How does a small helical protein get a grip on a surface made largely of loops and short strands? The site in question, on a chemotaxis protein from Paenibacillaceae, mixed leucines, prolines and aromatic rings with polar side chains and backbone groups. Any binder had to cover the greasy parts without leaving the polar ones cut off from both water and a partner.

The target sequence was: MKIELIVFYVAGQPYAINFNEIDEIQPAKKGTPLPFAEDWHEGLITVRGSLYPLVNLRKLLAVSYDSPKETDKMILLRRSRVALLVDELDNTAIIDESDLRENPEVNSRDILPNAFESNGNIVPIVNVEILLSYTRNSYV

The starting design, a minibinder of 87 residues, was: RRRRTRREIEEEVGEKVEALIDVLSDLFPGIPKSALVEQFLKNSDAYKKLFGLTTEEEREAFVKLLREALEKAKVEDEEERRRRRRR

Here is the predicted structure of the unmutated complex.
Amino acid sequence: MKIELIVFYVAGQPYAINFNEIDEIQPAKKGTPLPFAEDWHEGLITVRGSLYPLVNLRKLLAVSYDSPKETDKMILLRRSRVALLVDELDNTAIIDESDLRENPEVNSRDILPNAFESNGNIVPIVNVEILLSYTRNSYV
Amino acid sequence: RRRRTRREIEEEVGEKVEALIDVLSDLFPGIPKSALVEQFLKNSDAYKKLFGLTTEEEREAFVKLLREALEKAKVEDEEERRRRRRR
């Protein structure tokens, strides 16, 4: 079975997300700060009148603590009004289900359990359900 | 524009207040609603800007509706606390 992914970068490292999880991609917006939020929560933005929490993947994955940059992009998720802040997008990748393997990085495996190999690099794949659950539980 | 009635303005702003409270309750399920709304009141200018509320009537409605939501949330939190004690 074929899996269609978009590759994106966070702190110079590649990650991927299933194309079906993406509603829209936009240039990053500056979020309005939230009280009580973890540092990886960049606040609230509006898109076409709807509110989206903005999640800084650099901070969430603990690979950088850089604030949002003007060149950053946002991935608006389809299943929930959440925006993911990423450094940049790359091309699509089409893999076979048999190409999936466990993410070897212990520190990110709980959030990103699966990965695939591309050009000698391990590319973790976002599991949107786990990511969203993690972000809600972390606010408590 | 300026020809919107007071009721129309309050309905439009009320939808934004409700959306804000809903999103934050979902994000922070362990924090009492009254505490969330109180913080919005303390930082209301940032949220007025977030929603693009530019007229004085819109900004006044935002604060008014947040205060009403705060009082409602305080009653709800107190009722829940009393229910737990009566168990």

All the structures and outcomes here were computed rather than measured. Each variant was made from the best design so far and compared with it.

## Variant 1: F28Y

We began with F28Y, and the predicted effect on binding was essentially none. Binder F28 sat in the loop after the first helix, against target F36 and A37. Tyrosine kept the aromatic ring and both neighbours, so its extra hydroxyl was apparently tolerated without adding anything useful. The starting design stayed in place.

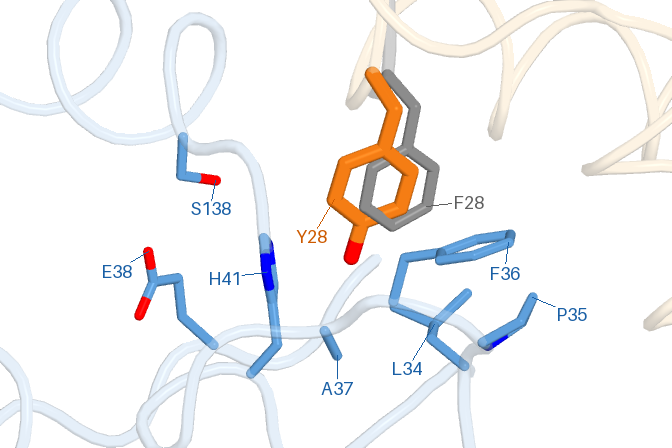
The F28Y swap, with the old side chain in gray, the new one in orange, and target residues including F36, A37 and H41 in blue. Only one of the repeated predictions is pictured each time, with dashes for its possible hydrogen bonds; some don't hold up in repeat predictions, and the text doesn't count them.

## Variant 2: E38R

Next to the best design so far, the E38R variant was predicted to bind about equally well. This swap reversed a charge on the binder's second helix, but neither glutamate nor arginine made a lasting contact with the target. That probably explains why so large a chemical change mattered so little. E38 was retained.

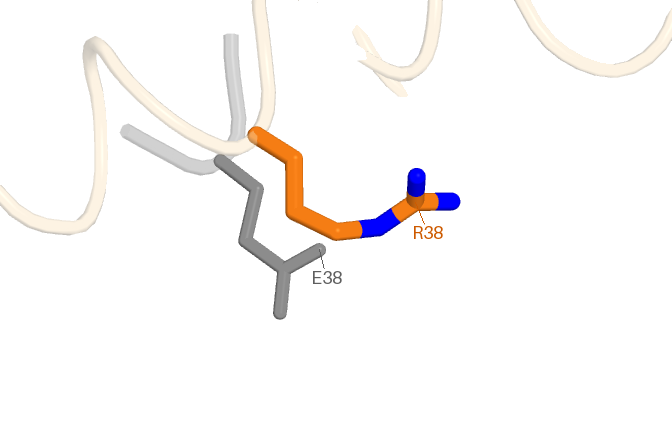
The E38R swap, with no target residue near enough to be drawn.

## Variant 3: V75K

Carrying V75K, the binder was expected to bind much like the best design so far. Position 75 lay on its third helix, and neither the small, greasy valine nor the long, charged lysine engaged the target. The swap was not carried forward.

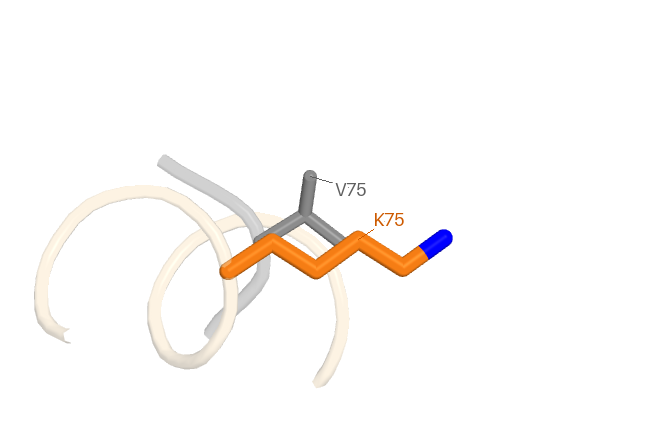
The V75K swap, with no target residue in drawing range.

## Variant 4: Y47V

With Y47V installed, the design was modelled as an inferior binder. On the binder's second helix, Y47 had done two jobs, resting against target T32 and hydrogen bonding to the backbone of target P33. Valine, short and without a hydroxyl, lost the bond and only grazed T32. Nearby, target L34 exchanged its contact with binder L24 for one with binder F40. The tyrosine's reach and polar tip both seem to have been useful, and Y47 stayed.

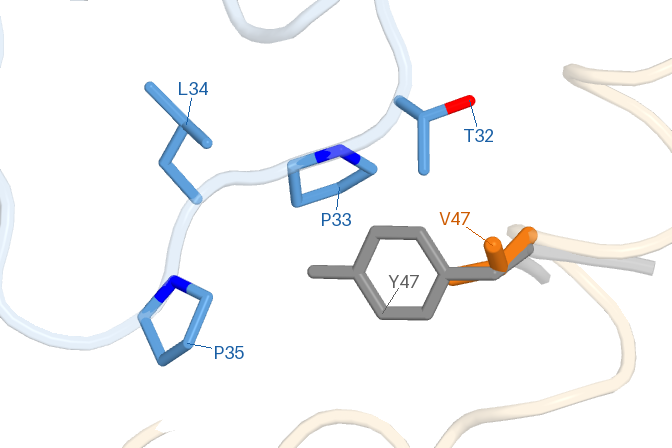
The Y47V swap beside target T32, P33, L34 and P35.

## Variant 5: E38K

The calculation for E38K suggested unchanged binding. Lysine, like arginine before it, found no steady partner on the target from binder position 38. With two positive residues behaving like the original negative one, the interface looked indifferent to charge here. Again, E38 remained.

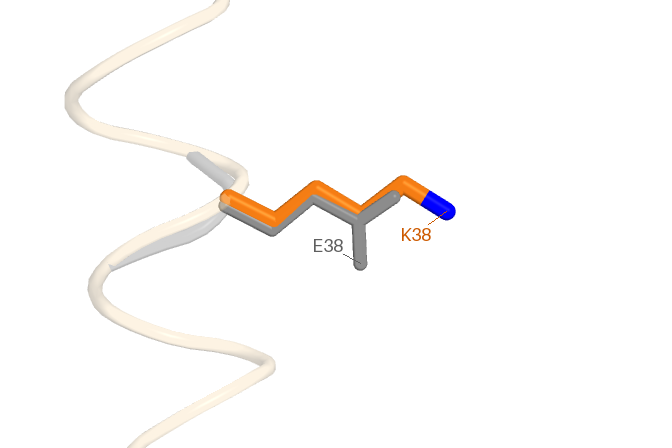
The E38K swap, with no target residue close enough to appear.

## Variant 6: L36F and L50S

For L36F together with L50S, predicted binding went sharply downward. Both leucines belonged to the binder's second helix. L36 had leaned on target F36, while L50 had nestled among target T32, L44, I45, T46 and L51. The variant could not be placed reliably on the target, so we have no new contacts to read. A small, polar serine would plausibly cover that largely nonpolar patch poorly, but this pair could not separate the two swaps. The variant was dropped.

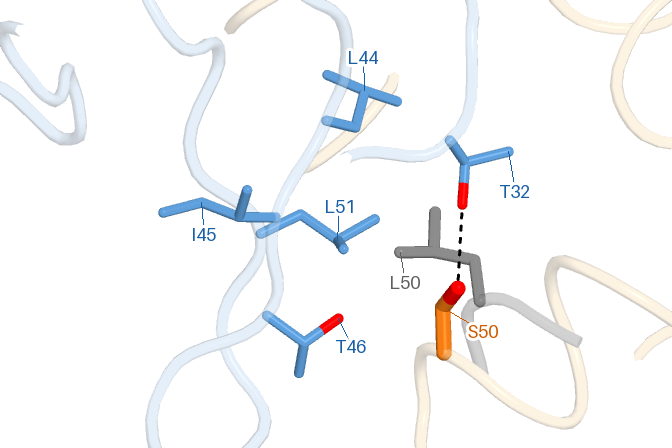
The L50S swap among target T32, L44, I45, T46 and L51.

## Variant 7: G30E

Set beside the best design so far, the G30E variant was predicted to bind better. Binder G30, in the loop between the first two helices, had no side chain to offer and no steady contact. Glutamate reached target Y139, lying against it and forming a hydrogen bond. A tyrosine can accommodate both the carbon stem and the carboxylate of glutamate, and the gain probably came from extending the interface to this residue. G30E was carried forward.

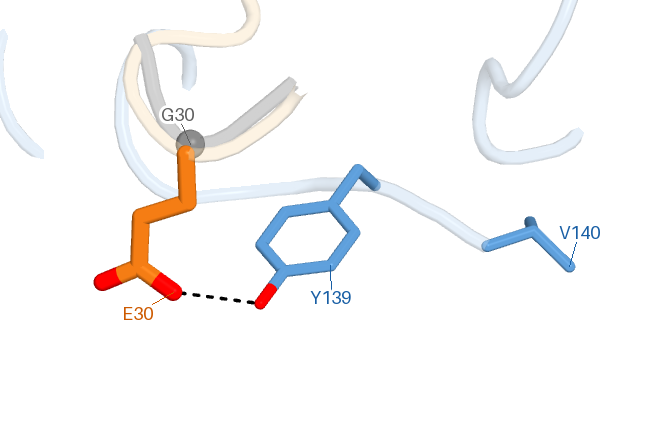
The G30E swap near target Y139 and V140.

## Variant 8: L27V and L50E

Bearing L27V and L50E, the binder was expected to bind far worse than the best design so far. L27, on its first helix, had rested against target H41 and P53, and binder L50 had covered the patch around target L44 and L51. No trustworthy bound arrangement emerged for the variant. Valine may have been too short, and burying a glutamate among nonpolar groups is generally costly, so either swap or both could have been responsible. Neither was kept.

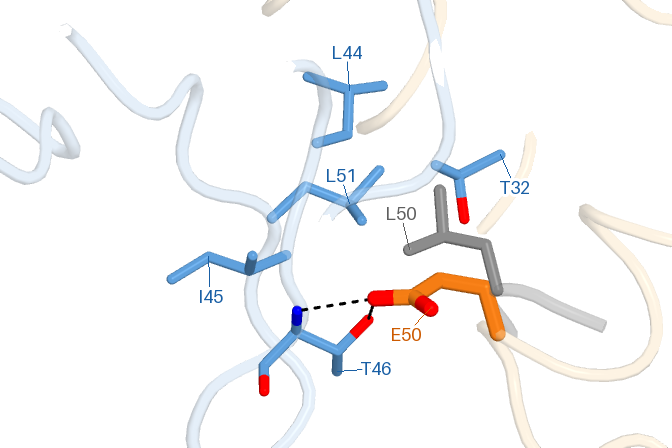
The L50E swap with target T32, L44, I45, T46 and L51.

## Variant 9: A19I and L50N

With A19I and L50N in place, the design was modelled as a far inferior binder. A19, on the binder's first helix, had only brushed target L51, whereas binder L50 had been closely surrounded. Once more, the variant's position on the target was too uncertain to interpret. Asparagine is close to leucine in size, which hints that polarity was a problem, although A19I may have contributed. Every polar replacement for L50 had now accompanied a large predicted loss, always alongside another swap. This pair was discarded.

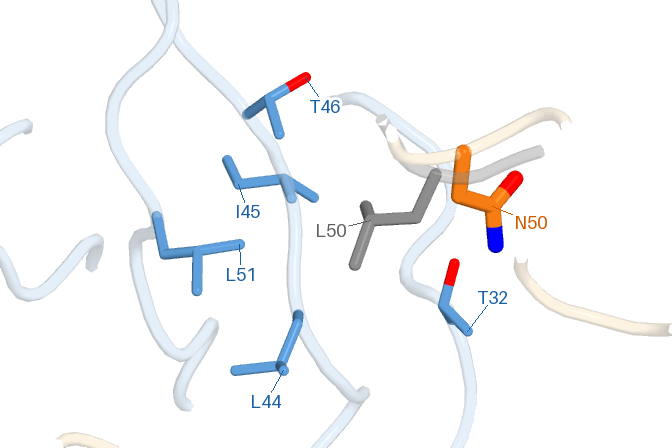
The L50N swap, with the variant overlaid on the earlier design's pose, beside target T32, L44, I45, T46 and L51.

## Variant 10: L24R

Evaluating L24R gave a prediction of roughly unchanged binding. L24, on the binder's first helix, had touched target L34 and P35, and arginine held on to neither. Other binder residues filled in: V23 and F28 met target L34, and L36 met target P35, though V23 let go of target P53. That redistribution may have offset the missing leucine. The swap was not adopted.

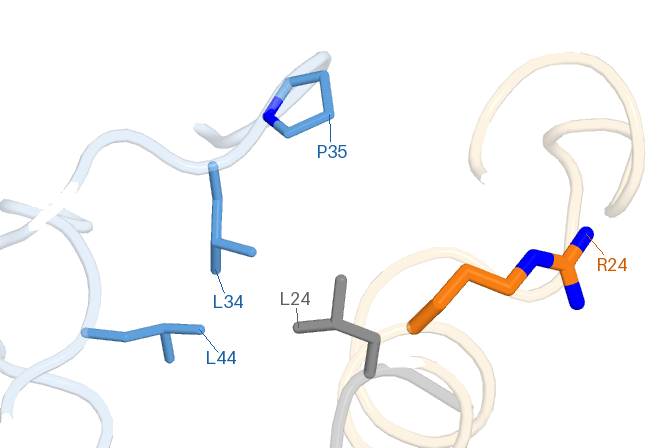
The L24R swap near target L34, P35 and L44.

## Variant 11: A46T

Then came A46T, and the direction of predicted binding was downward. Alanine at this position on the binder's second helix made only glancing contact with target T32, and threonine did no more. Elsewhere, binder L24 lost touch with target P35. The local contacts offer little explanation, though threonine branches next to the backbone and generally suits a helix less well than alanine. A46 stayed.

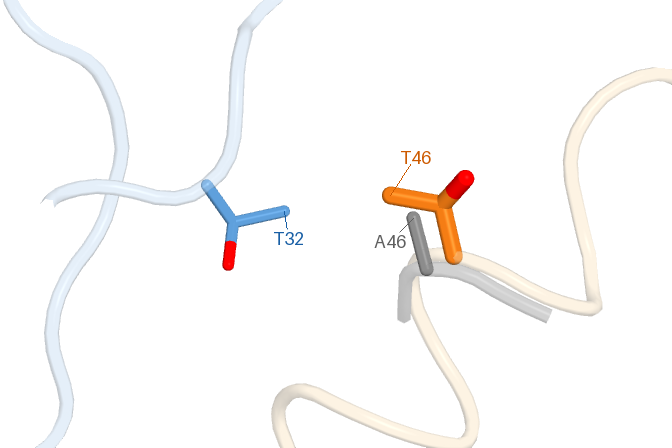
The A46T swap beside target T32.

## Variant 12: A19V

Compared with the best design so far, the A19V variant was predicted to bind worse. Yet valine pressed against target L51, which binder A19 had merely skimmed, so the added contact does not account for the result. Perhaps the branched side chain sat less comfortably in the helix, or crowded the approach to the target. More contact need not mean a better fit, and alanine was retained.

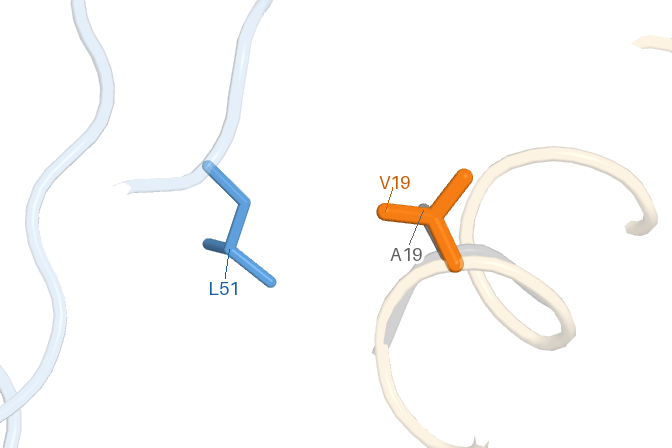
The A19V swap beside target L51.

## Variant 13: L24A

Carrying L24A, the binder was expected to bind better than the best design so far. Alanine gave up the leucine's contacts with target L34 and P35, while binder F28 gained a contact with L34. Trimming the side chain may have let the neighbouring surfaces settle together. Remember, though, that L24R had also brought F28 to L34 without a net gain, so that contact is unlikely to be the whole story. Alanine might have allowed the adjustment without arginine's bulk and charge. L24A joined G30E in the design.

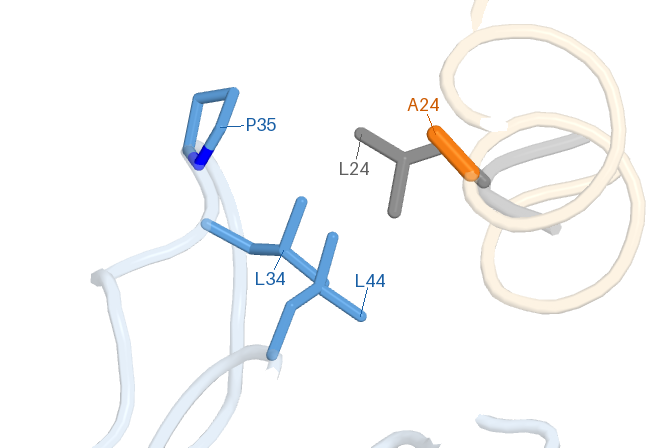
The L24A swap with target L34, P35 and L44.

## Variant 14: L20F

With L20F installed, the design was modelled as a much poorer binder. L20, on the binder's first helix, had sat against target L51. Phenylalanine met target L44 instead, and binder V23 lost its contact with target P53. Both side chains are hydrophobic, so shape was the likely difficulty: the broad, rigid ring may have been unable to occupy the leucine's place. L20 was kept.

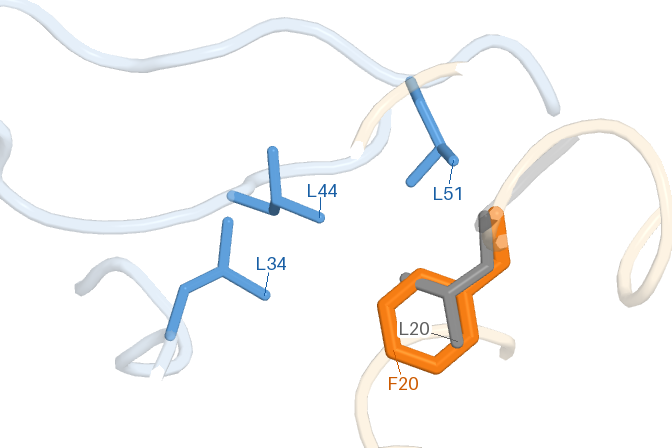
The L20F swap among target L34, L44 and L51.

## Variant 15: E30R

The calculation for E30R pointed to about the same binding. In the binder's loop, E30 had been lying against target Y139, whereas arginine just grazed target V140. Binder F51 also lost contact with target T46. These contacts do not explain why the prediction held up, but the result suggests that the earlier gain over glycine did not require a negative charge. Replacing a very flexible loop residue may have been part of the benefit. E30 remained.

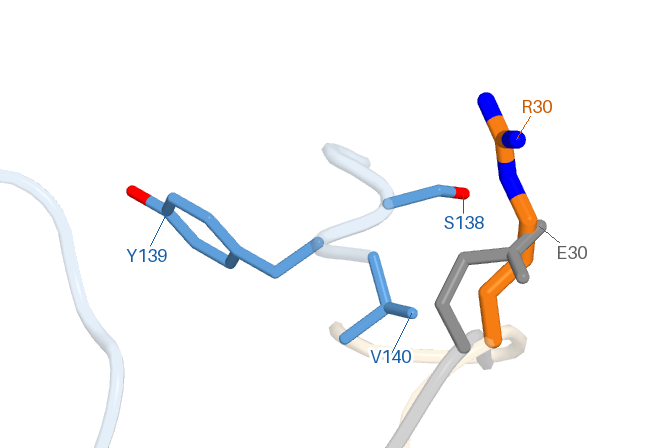
The E30R swap near target S138, Y139 and V140.

## Variant 16: A19S

For A19S, predicted binding moved neither clearly up nor down. Serine at binder position 19 brushed target L51 just as alanine had. Taken with A19V, this suggests that staying small mattered more here than being nonpolar. The design kept A19.

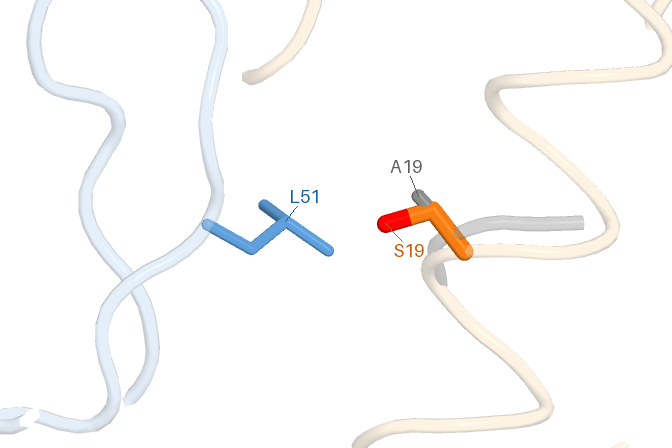
The A19S swap next to target L51.

## Variant 17: A35D and L36F

Next to the best design so far, the variant with A35D and L36F was predicted to bind better. These adjacent positions on the binder's second helix both faced target F36. Aspartate made fuller contact with that ring than alanine had, and the binder's new F36 preserved the leucine's contact with it. Pairing two aromatic rings could have helped, as could the added coverage from D35, but neither swap was tested alone.

We can also infer that L50S was the likelier culprit in the earlier pair containing L36F, although the surrounding sequence had since changed. Both A35D and L36F were carried forward.

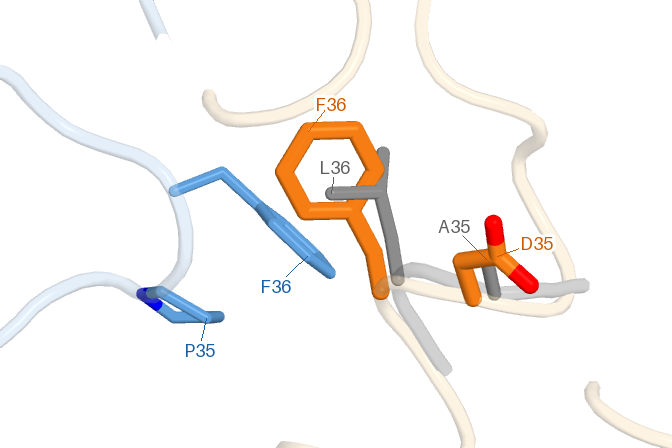
The binder's A35D and L36F swaps beside target P35 and F36.

## Variant 18: D26H

Bearing D26H, the binder was expected to bind like the best design so far. D26, on its first helix, had formed a salt bridge with target R136, and histidine lay against target Y139 instead. The backbone of binder L27 picked up a hydrogen bond to R136, while L27 lost target P53 and binder F28 lost target Y139. Gains and losses seem to have balanced, making the salt bridge look replaceable. D26 stayed.

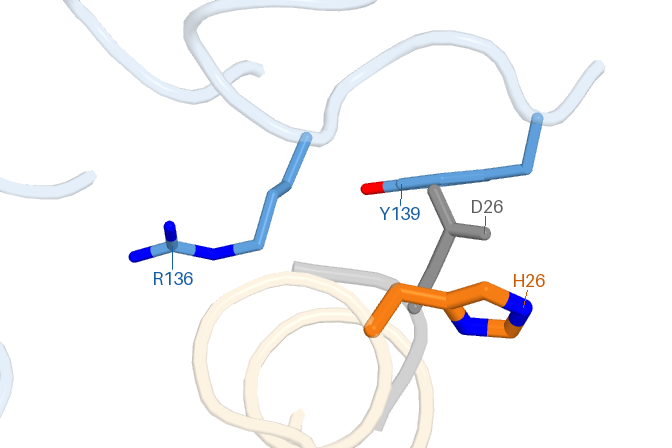
The D26H swap with target R136 and Y139.

## Variant 19: A19Y and L50V

With A19Y and L50V in place, the design was modelled as a far weaker binder. Binder Y19 made contact with target S50 and L51 and hydrogen bonded to the backbone of L51. Binder V50 kept the contact with target T32 and the backbone hydrogen bond to target T46, but no longer fitted against target L44, I45, T46 or L51. Binder F51 lost T46 as well. Valine was probably too short to cover the patch, although a bulky residue at position 19 may also have hurt despite its new contacts. Neither swap was retained.

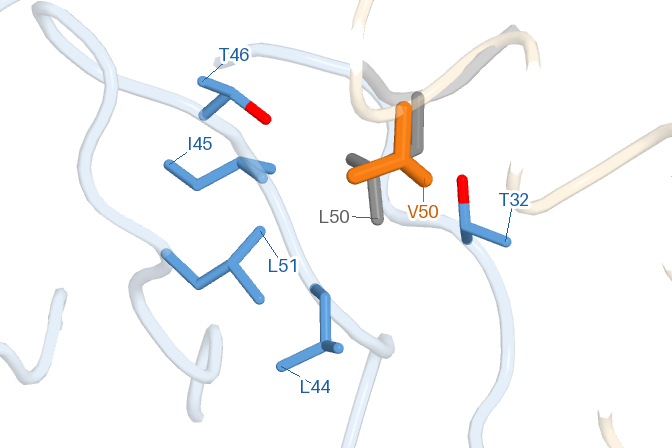
The L50V swap among target T32, L44, I45, T46 and L51.

## The resulting design

The best design overall was variant 17, which carried L24A, G30E, A35D and L36F. It was predicted to bind far better than the start, and its interface was modelled with confidence.

Its sequence was: RRRRTRREIEEEVGEKVEALIDVASDLFPEIPKSDFVEQFLKNSDAYKKLFGLTTEEEREAFVKLLREALEKAKVEDEEERRRRRRR

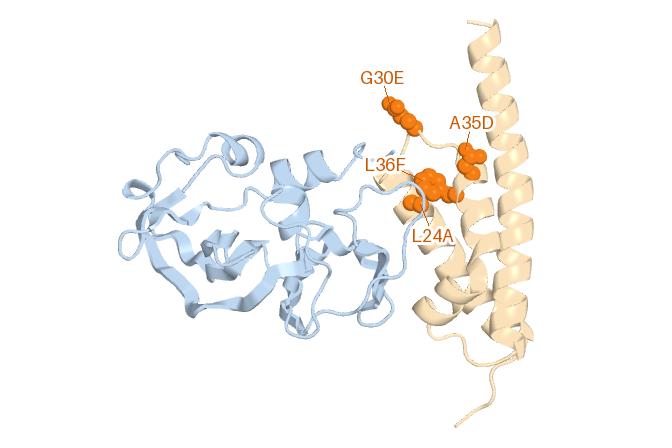
The whole final complex, with the target in pale blue, the binder in pale orange, and side chains that differ from the start as orange spheres.

So what did this target want from a binder? The predictions favored closely fitted hydrophobic side chains over its strands. Binder L50 covered target T32, L44, I45, T46 and L51, with binder L20, V23 and F51 also gathered around L51. Leucine was preferred to phenylalanine at position 20, and every variant with a polar or shorter residue at position 50 fared far worse, though each carried a second swap.

Along the target loop from T32 to A37, the favored design used aromatic residues. Binder Y47 supplied reach and a hydrogen bond to the backbone of target P33, position 28 accepted phenylalanine or tyrosine, and binder F40 met target L34 and P35. Binder D35 and F36, favored as a pair, joined I31 and Q39 around target F36. Toward the target's C-terminus, binder D26 paired with target R136, though histidine served about as well, and binder L27 linked to the backbone of target N137 while resting on H41 and P53. Binder position 30 did better with glutamate than glycine, and arginine matched glutamate, even though E30 was not among the final design's steady contacts.

Elsewhere on the binder, the predictions favored small residues: alanine at 24 and 46, and alanine or serine at 19. The charge changes at 38 and 75 offered nothing. The things to avoid, on this computed evidence, were valine at 19, threonine at 46, a bulky ring at 20, and giving up the reach of Y47 or the hydrophobic fit of L50.